# Mutating a nanobody against a Halolactibacillus DUF3006 domain-containing protein

Target: MKTVAVIDRFSDQDTAVILVESVQKEFVVKQAELPQEAKPNDYLDVEIIGQTLRIIGINHEETSSRKTSIQDKMAKLRAKNSGVSRRRR

Starting nanobody, numbered sequentially like the target: QVQLVESGGGLVQAGGSLRLSCAASGIIFELYKMGWYRQAPGKERELVAGINILLGIAYYADSVKGRFTISRDNAKNTVYLQMNSLKPEDTAVYYCAARGYDDPDYEYWGQGTQVTVSS

Here is the predicted structure of the unmutated complex.
Amino acid sequence: MKTVAVIDRFSDQDTAVILVESVQKEFVVKQAELPQEAKPNDYLDVEIIGQTLRIIGINHEETSSRKTSIQDKMAKLRAKNSGVSRRRR
Amino acid sequence: QVQLVESGGGLVQAGGSLRLSCAASGIIFELYKMGWYRQAPGKERELVAGINILLGIAYYADSVKGRFTISRDNAKNTVYLQMNSLKPEDTAVYYCAARGYDDPDYEYWGQGTQVTVSS
Repeated sequence: MKTVAVIDRFSDQDTAVILVESVQKEFVVKQAELPQEAKPNDYLDVEIIGQTLRIIGINHEETSSRKTSIQDKMAKLRAKNSGVSRRRR
Repeated sequence: QVQLVESGGGLVQAGGSLRLSCAASGIIFELYKMGWYRQAPGKERELVAGINILLGIAYYADSVKGRFTISRDNAKNTVYLQMNSLKPEDTAVYYCAARGYDDPDYEYWGQGTQVTVSS
């Protein structure tokens, strides 16, 4: 099954946690299986084969779209809760 | 100060249900990823379920998928774990944990709540 996943975090044990929303499961892979430039919160094209995950590559369109949407939401939440804007200039 | 307070643990027979709660304070709730971990005696702590609070997207370990449901209530700054069809192997101390959206590791942990499932 081919789908989109997100890199949730890297581990100190040379592993990475990958979340696949379509099946609501986490997978643990070796960091070496990831594209060299991959980092947490990047989105990946993946294939689920039985209980394993094959990394196809970074989905740059999904990564860019999600980063913009999430950054906007977080900025609004910080502004709403701070009472004082973050430092400017 | 950040505090995570778990509740809802207890003794239950196999096949039963429990609902755990984790009330968070001292954080902007929606800026965090939260999860439930468990640790049985002599075993390493393992993820049970996680949730991205901002997006409302949940993920589960294989061992609990289909039996457990993680959810959130943003108005109460609380995360829940509904545990159904409990098995003796689910017996553990359950910990609530939180990390910032971009943080690599869970920084805040609750003190844990015991769940015991008798056969």

All structures and binding outcomes here are computed, and none has been measured.

## Ile28Gly and Ala58Thr

The predicted verdict on Ile28Gly with Ala58Thr is that binding worsens. In the parent sequence, Ile28 of CDR1 rests against the target's helical Asn81, while Ala58 of CDR2 grazes target Gln24. Glycine removes a side chain and loosens the backbone, but this variant has no reliable pose, so neither mutation can be singled out.

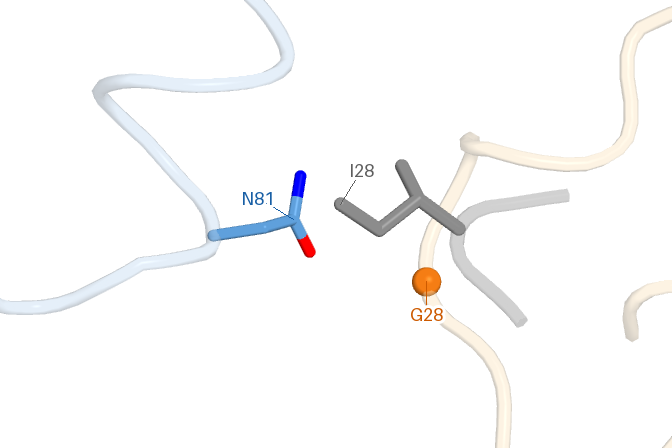
Ile28Gly is laid onto the parent's pose near target Asn81, with the old side chain in gray, the new residue in orange and the target in blue. The close-ups each come from a single predicted structure, whose polar contacts are dashed; a bond that most other predictions lack is treated as absent in the text.

## Ile57Arg

After Ile57Arg in CDR2, predicted affinity is about the same. Isoleucine lies against target Glu21; arginine keeps that contact and adds a salt bridge, but also approaches the target's positive Arg66. Attraction and repulsion may cancel, and the parent sequence stays.

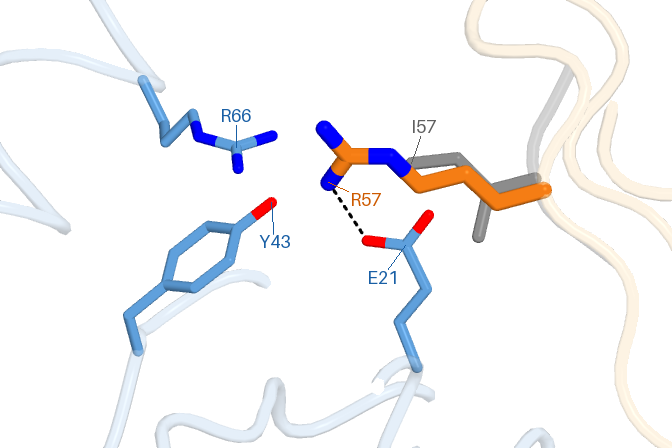
Ile57Arg is shown with target Glu21, Tyr43 and Arg66.

## Leu55Ala and Tyr101Thr

The Leu55Ala, Tyr101Thr variant is predicted to perform on par with the parent sequence. Leu55 in CDR2 and Tyr101 in CDR3 both meet target Ile70, and the tyrosine also covers target Asn41 and Met74. Their smaller replacements make only glancing contacts. However, the pose shifts and binder Lys33 engages target Asp8 more closely, perhaps compensating. Neither mutation is kept.

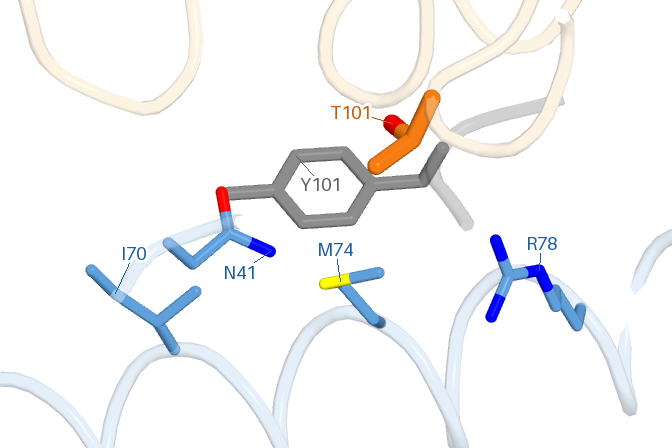
Tyr101Thr is shown with target Asn41, Ile70, Met74 and Arg78.

## Ile57Phe

With Ile57Phe, modelled binding improves greatly. Where isoleucine reached only target Glu21, the ring also covers Val6 and Leu19 on the target's strands. Burying this hydrophobic patch probably pays better than arginine's salt bridge did. Binder Lys33 and Leu54 also gain backbone-mediated hydrogen bonds, though a few other contacts lapse. This becomes the parent sequence.

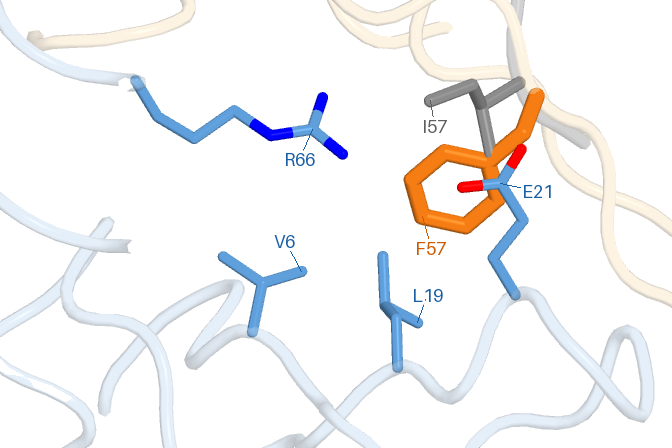
Ile57Phe is shown with target Val6, Leu19, Glu21 and Arg66.

## Glu30Gly, Asn52Leu, Ala58Thr and Asp102Tyr

After Glu30Gly, Asn52Leu, Ala58Thr and Asp102Tyr, predicted affinity is higher. In CDR2, Leu52 reaches target Leu19 where asparagine had no stable contact, and Thr58 hydrogen-bonds to target Gln24, previously held through the backbone. In CDR3, Tyr102 trades a salt bridge with target Arg78 for packing against Asn41 and Met74. Gly30 in CDR1 nearly lets go of target Leu77.

Added hydrophobic burial is a plausible cause, although the credit cannot be divided. All four mutations carry forward.

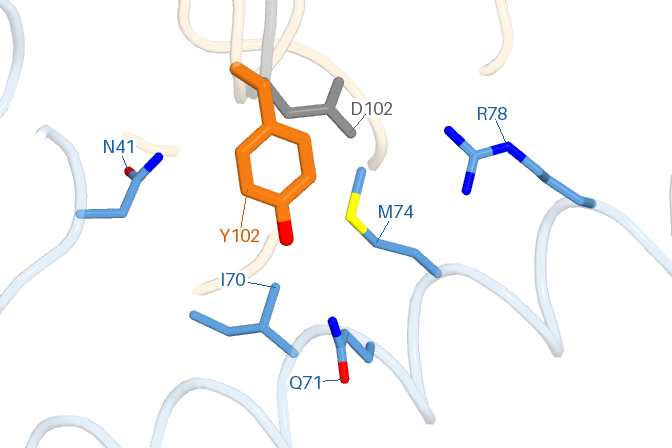
Asp102Tyr is shown with target Asn41, Ile70, Gln71, Met74 and Arg78.

## Ile28Ser, Leu31Trp, Tyr101Val and Pro104Lys

The variant with Ile28Ser, Leu31Trp, Tyr101Val and Pro104Lys is predicted to perform far worse than its parent, and no convincing complex emerges. Binder Ile28, Leu31 and Tyr101 had lined the target's helical surface, with Leu31 against Met74, Leu77 and Arg78. Tryptophan may crowd that site while serine and valine underfill theirs. Lys104 could also bring positive charge near target Arg9.

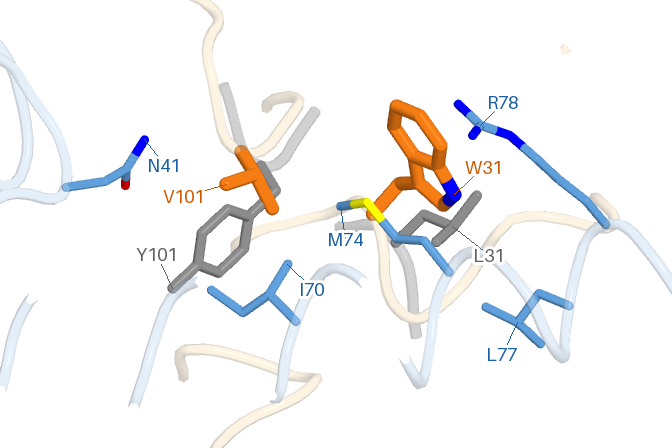
Tyr101Val and Leu31Trp are shown with target Asn41, Ile70, Met74, Leu77 and Arg78.

## Phe29Leu, Gly30Glu, Phe57Leu and Tyr102Asp

With Phe29Leu, Gly30Glu, Phe57Leu and Tyr102Asp, predicted binding holds steady. Leu57 keeps target Glu21 but loses Leu19 and Val20. Meanwhile, Glu30 regains target Leu77, and Asp102 recovers the salt bridge to target Arg78 while still touching Met74. Binder position 29 stays clear of the interface. Gains and losses apparently balance, and the parent is retained.

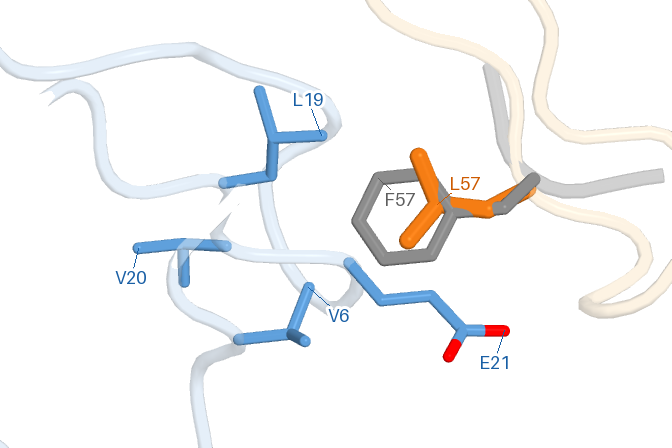
Phe57Leu is shown with target Val6, Leu19, Val20 and Glu21.

## Leu31Ile, Leu54Ile, Leu55Tyr and Tyr59Trp

After Leu31Ile, Leu54Ile, Leu55Tyr and Tyr59Trp, computed affinity is much lower. Ile31 only brushes target Met74 and gives up Leu77 and Arg78, perhaps because branching near the backbone fits poorly here. In CDR2, Trp59 keeps target Leu19 and Gln24 but loses Lys25 and Glu26, while Ile54 exchanges target Ile70 for Met74. Tyr55 adds contacts, including a hydrogen bond to target Ser69, yet these do not rescue the combination.

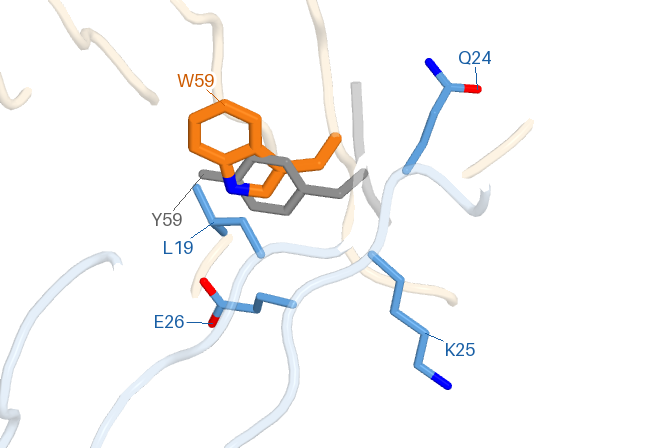
Tyr59Trp is shown with target Leu19, Gln24, Lys25 and Glu26.

## Leu52Gly, Phe57Leu, Thr58Ala and Tyr102Asp

Combining Leu52Gly, Phe57Leu, Thr58Ala and Tyr102Asp gives a variant predicted to perform far below the parent sequence, with no dependable pose. Phe57Leu and Tyr102Asp were tolerated together earlier, so suspicion falls on the other mutations or on their interplay. Shrinking binder positions 52 and 57 together could uncover target Leu19, and Ala58 lacks a hydroxyl to offer target Gln24.

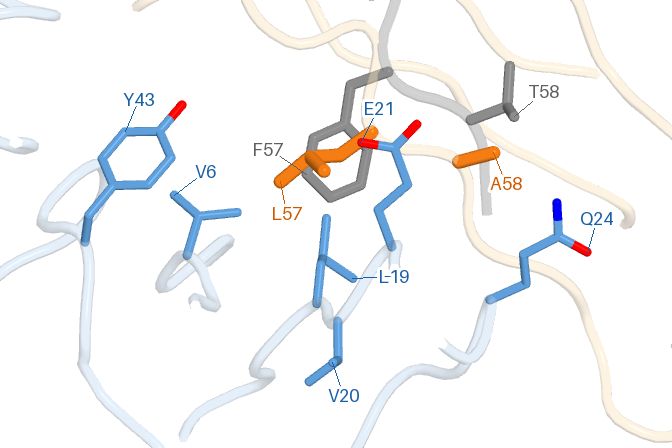
Phe57Leu and Thr58Ala are shown with target Val6, Leu19, Val20, Glu21, Gln24 and Tyr43.

## Gly30Leu, Leu52Met, Arg99Lys and Pro104Gly

For Gly30Leu, Leu52Met, Arg99Lys and Pro104Gly, the prediction is sharply worsened binding, and the placement becomes uncertain. In the parent, Arg99 of CDR3 pairs with target Asp8. Lysine preserves the charge but not the hydrogen-bonding geometry, and Gly104 may loosen the same loop. The changes facing target Leu77 and Leu19 could matter just as much.

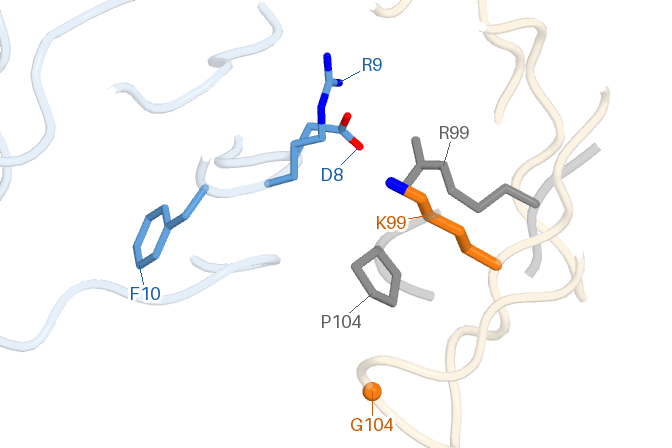
Arg99Lys and Pro104Gly are shown with target Asp8, Arg9 and Phe10.

## Phe29Leu and Gly100Asp

After Phe29Leu in CDR1 and Gly100Asp in CDR3, predicted affinity is higher. Neither position makes lasting contact with the target, before or after. Elsewhere, binder Lys33, Leu54 and Thr58 gain backbone-mediated hydrogen bonds, while Arg99 loses its salt bridge. Much the same bonds appeared in an earlier neutral variant, so the contacts do not explain the gain; altered loop shape is one possibility. Both mutations join the parent sequence.

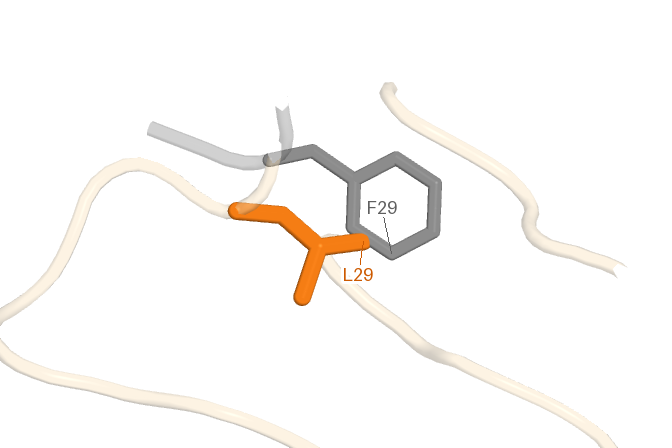
Phe29Leu is shown, with no target residue close enough to draw.

## Leu54Glu, Phe57Asn, Thr58Tyr and Tyr101Thr

The Leu54Glu, Phe57Asn, Thr58Tyr and Tyr101Thr variant is predicted to fare far worse than its parent and cannot be placed reliably. Leu54 and Tyr101 had covered target Met74, and Phe57 had covered target Leu19. Polar replacements probably suit these greasy surfaces poorly, and bulky Tyr58 may disrupt threonine's hydrogen bonding to target Gln24.

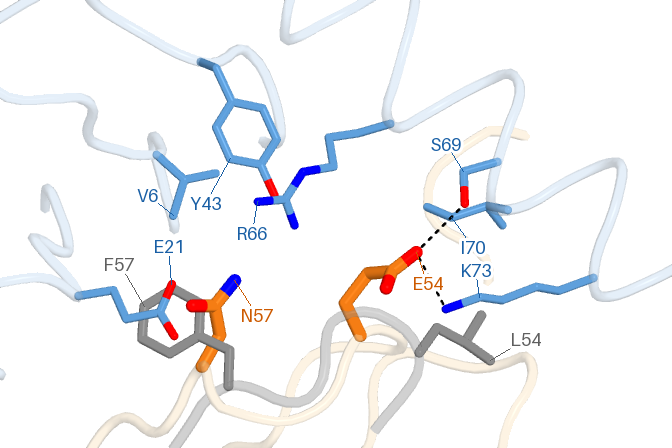
Leu54Glu and Phe57Asn are shown with target Val6, Glu21, Tyr43, Arg66, Ser69, Ile70 and Lys73.

## Met34Val

Modelled binding stays about level with Met34Val in CDR1. Neither side chain engages the target consistently, and the surrounding contacts are unchanged. The mutation is not kept.

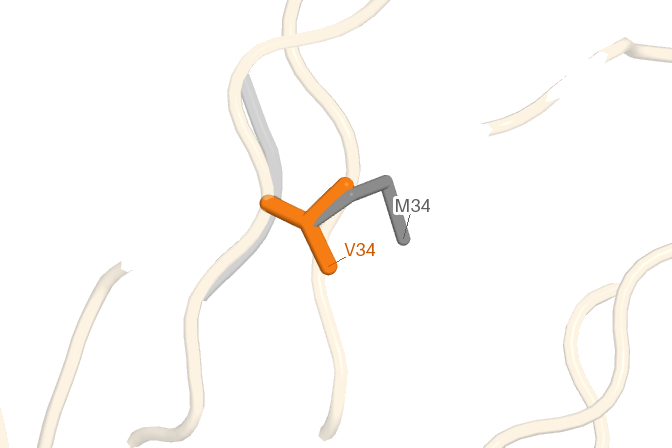
Met34Val is shown, with no target residue within drawing range.

## Ile28Gln and Lys33His

After Ile28Gln and Lys33His in CDR1, expected affinity is far lower. Gln28 preserves isoleucine's contacts with target Leu77 and Asn81. Lys33, however, had salt-bridged target Asp8 and hydrogen-bonded to both its backbone and target Asn41. The shorter, mostly neutral histidine retains only hydrogen bonding to Asp8. That loss is the likelier cause, though it is not tested alone.

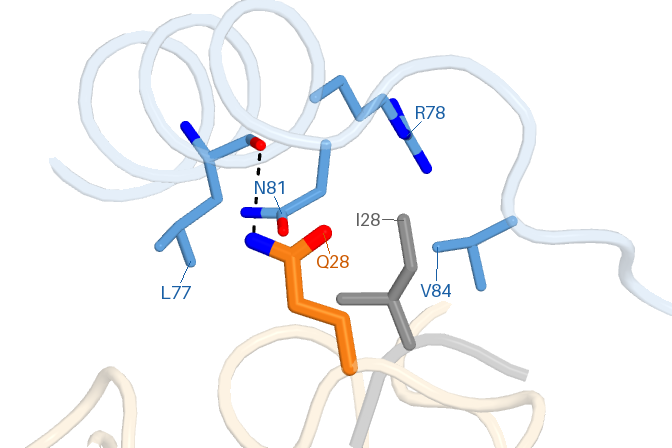
Ile28Gln is shown with target Leu77, Arg78, Asn81 and Val84.

## Gly30Glu, Leu55Ala, Phe57Leu and Tyr106Arg

The variant carrying Gly30Glu, Leu55Ala, Phe57Leu and Tyr106Arg is predicted to outperform the parent sequence. Glu30 again leans on target Leu77. Ala55 trades packing against target Arg66 and Ile70 for a backbone hydrogen bond to Arg66, while binder Leu54 picks up Ile70. Leu57 loses target Val20 but this time holds Leu19, suggesting that a ring is not essential here.

Position 106 in CDR3 stays off the interface, and binder Arg99 regains its salt bridge. No single mutation can claim the gain, and all four carry forward.

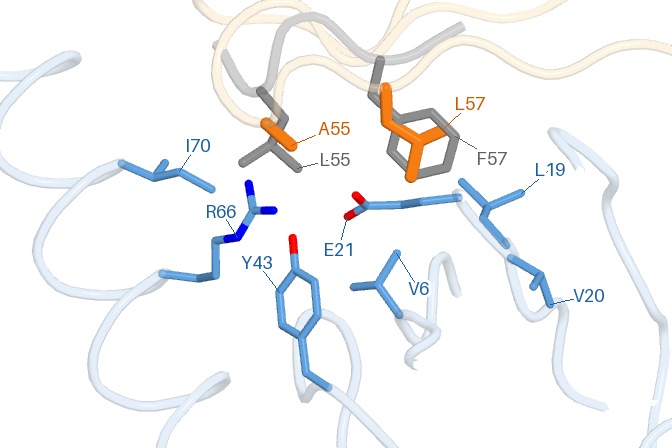
Phe57Leu and Leu55Ala are shown with target Val6, Leu19, Val20, Glu21, Tyr43, Arg66 and Ile70.

## Arg99Asn

With Arg99Asn, predicted binding worsens. Arginine salt-bridges target Asp8 and lies against target Arg9, whereas the shorter, uncharged asparagine holds neither. Those contacts seem to outweigh the repulsion between the arginines, and Arg99 stays.

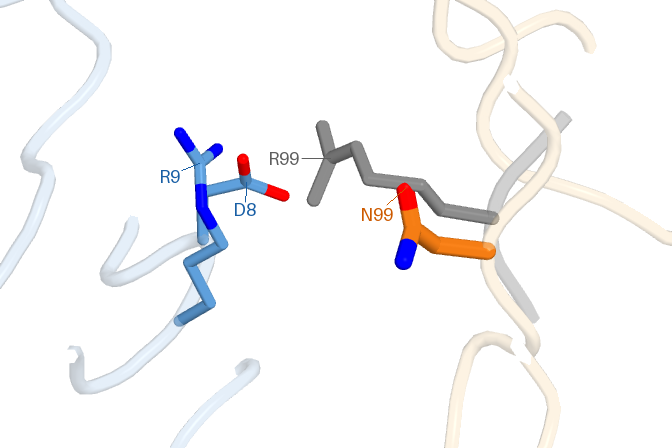
Arg99Asn is shown with target Asp8 and Arg9.

## Glu30Ser, Leu31Ile, Leu54His and Tyr101Arg

After Glu30Ser, Leu31Ile, Leu54His and Tyr101Arg, computed affinity is much lower, and no trustworthy pose remains. All four original side chains met the target's helical face between Ile70 and Arg78. The replacements probably cover it less well, and Arg101 adds positive charge to an already basic region. Their separate effects are unknown.

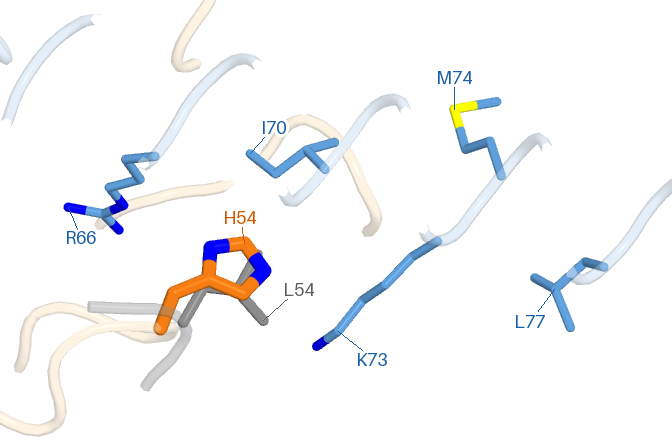
Leu54His is shown with target Arg66, Ile70, Lys73, Met74 and Leu77.

## The resulting design and the target's preferences

The best design is predicted to bind far better than the start, with a confidently modelled interface. Its net changes are Phe29Leu, Asn52Leu, Leu55Ala, Ile57Leu, Ala58Thr, Gly100Asp, Asp102Tyr and Tyr106Arg.

Final sequence: QVQLVESGGGLVQAGGSLRLSCAASGIILELYKMGWYRQAPGKERELVAGILILAGLTYYADSVKGRFTISRDNAKNTVYLQMNSLKPEDTAVYYCAARDYYDPDREYWGQGTQVTVSS

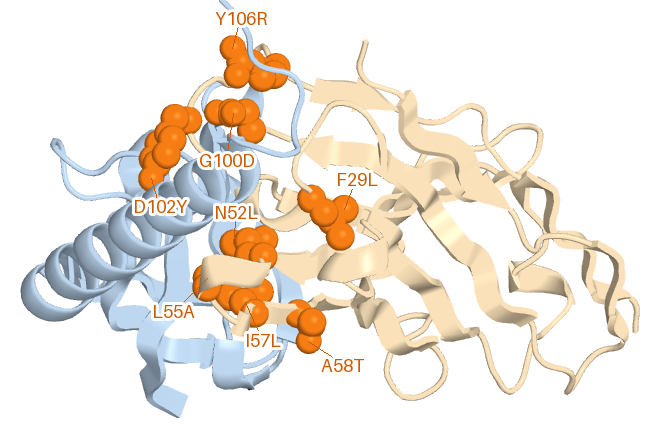
The final complex is shown with the target in pale blue, the binder in pale orange and the changed side chains as orange spheres.

On the target's strands, the predictions favor hydrophobic cover over Leu19 from binder Leu52, Tyr59 and a phenylalanine or leucine at 57. Ile57Phe is the clearest isolated gain. Alongside, binder Thr58 and the backbone of framework Tyr60 hydrogen-bond to target Gln24, and framework Asp62 pairs with target Lys25.

On the helical face, the predictions favor leucines at binder positions 31 and 54 and tyrosines at 101 and 102, all meeting target Met74, with Ile28 and Glu30 at the edge. Position 55 can be small. Target Asp8 calls for long, positive side chains, supplied by binder Lys33 and Arg99.

The models argue against shortening or neutralizing those basic residues, replacing Leu31, and making several hydrophobic contact residues polar at once. Apart from Arg99Asn, these warnings come from combined mutations, so they apply more firmly to regions than to individual side chains.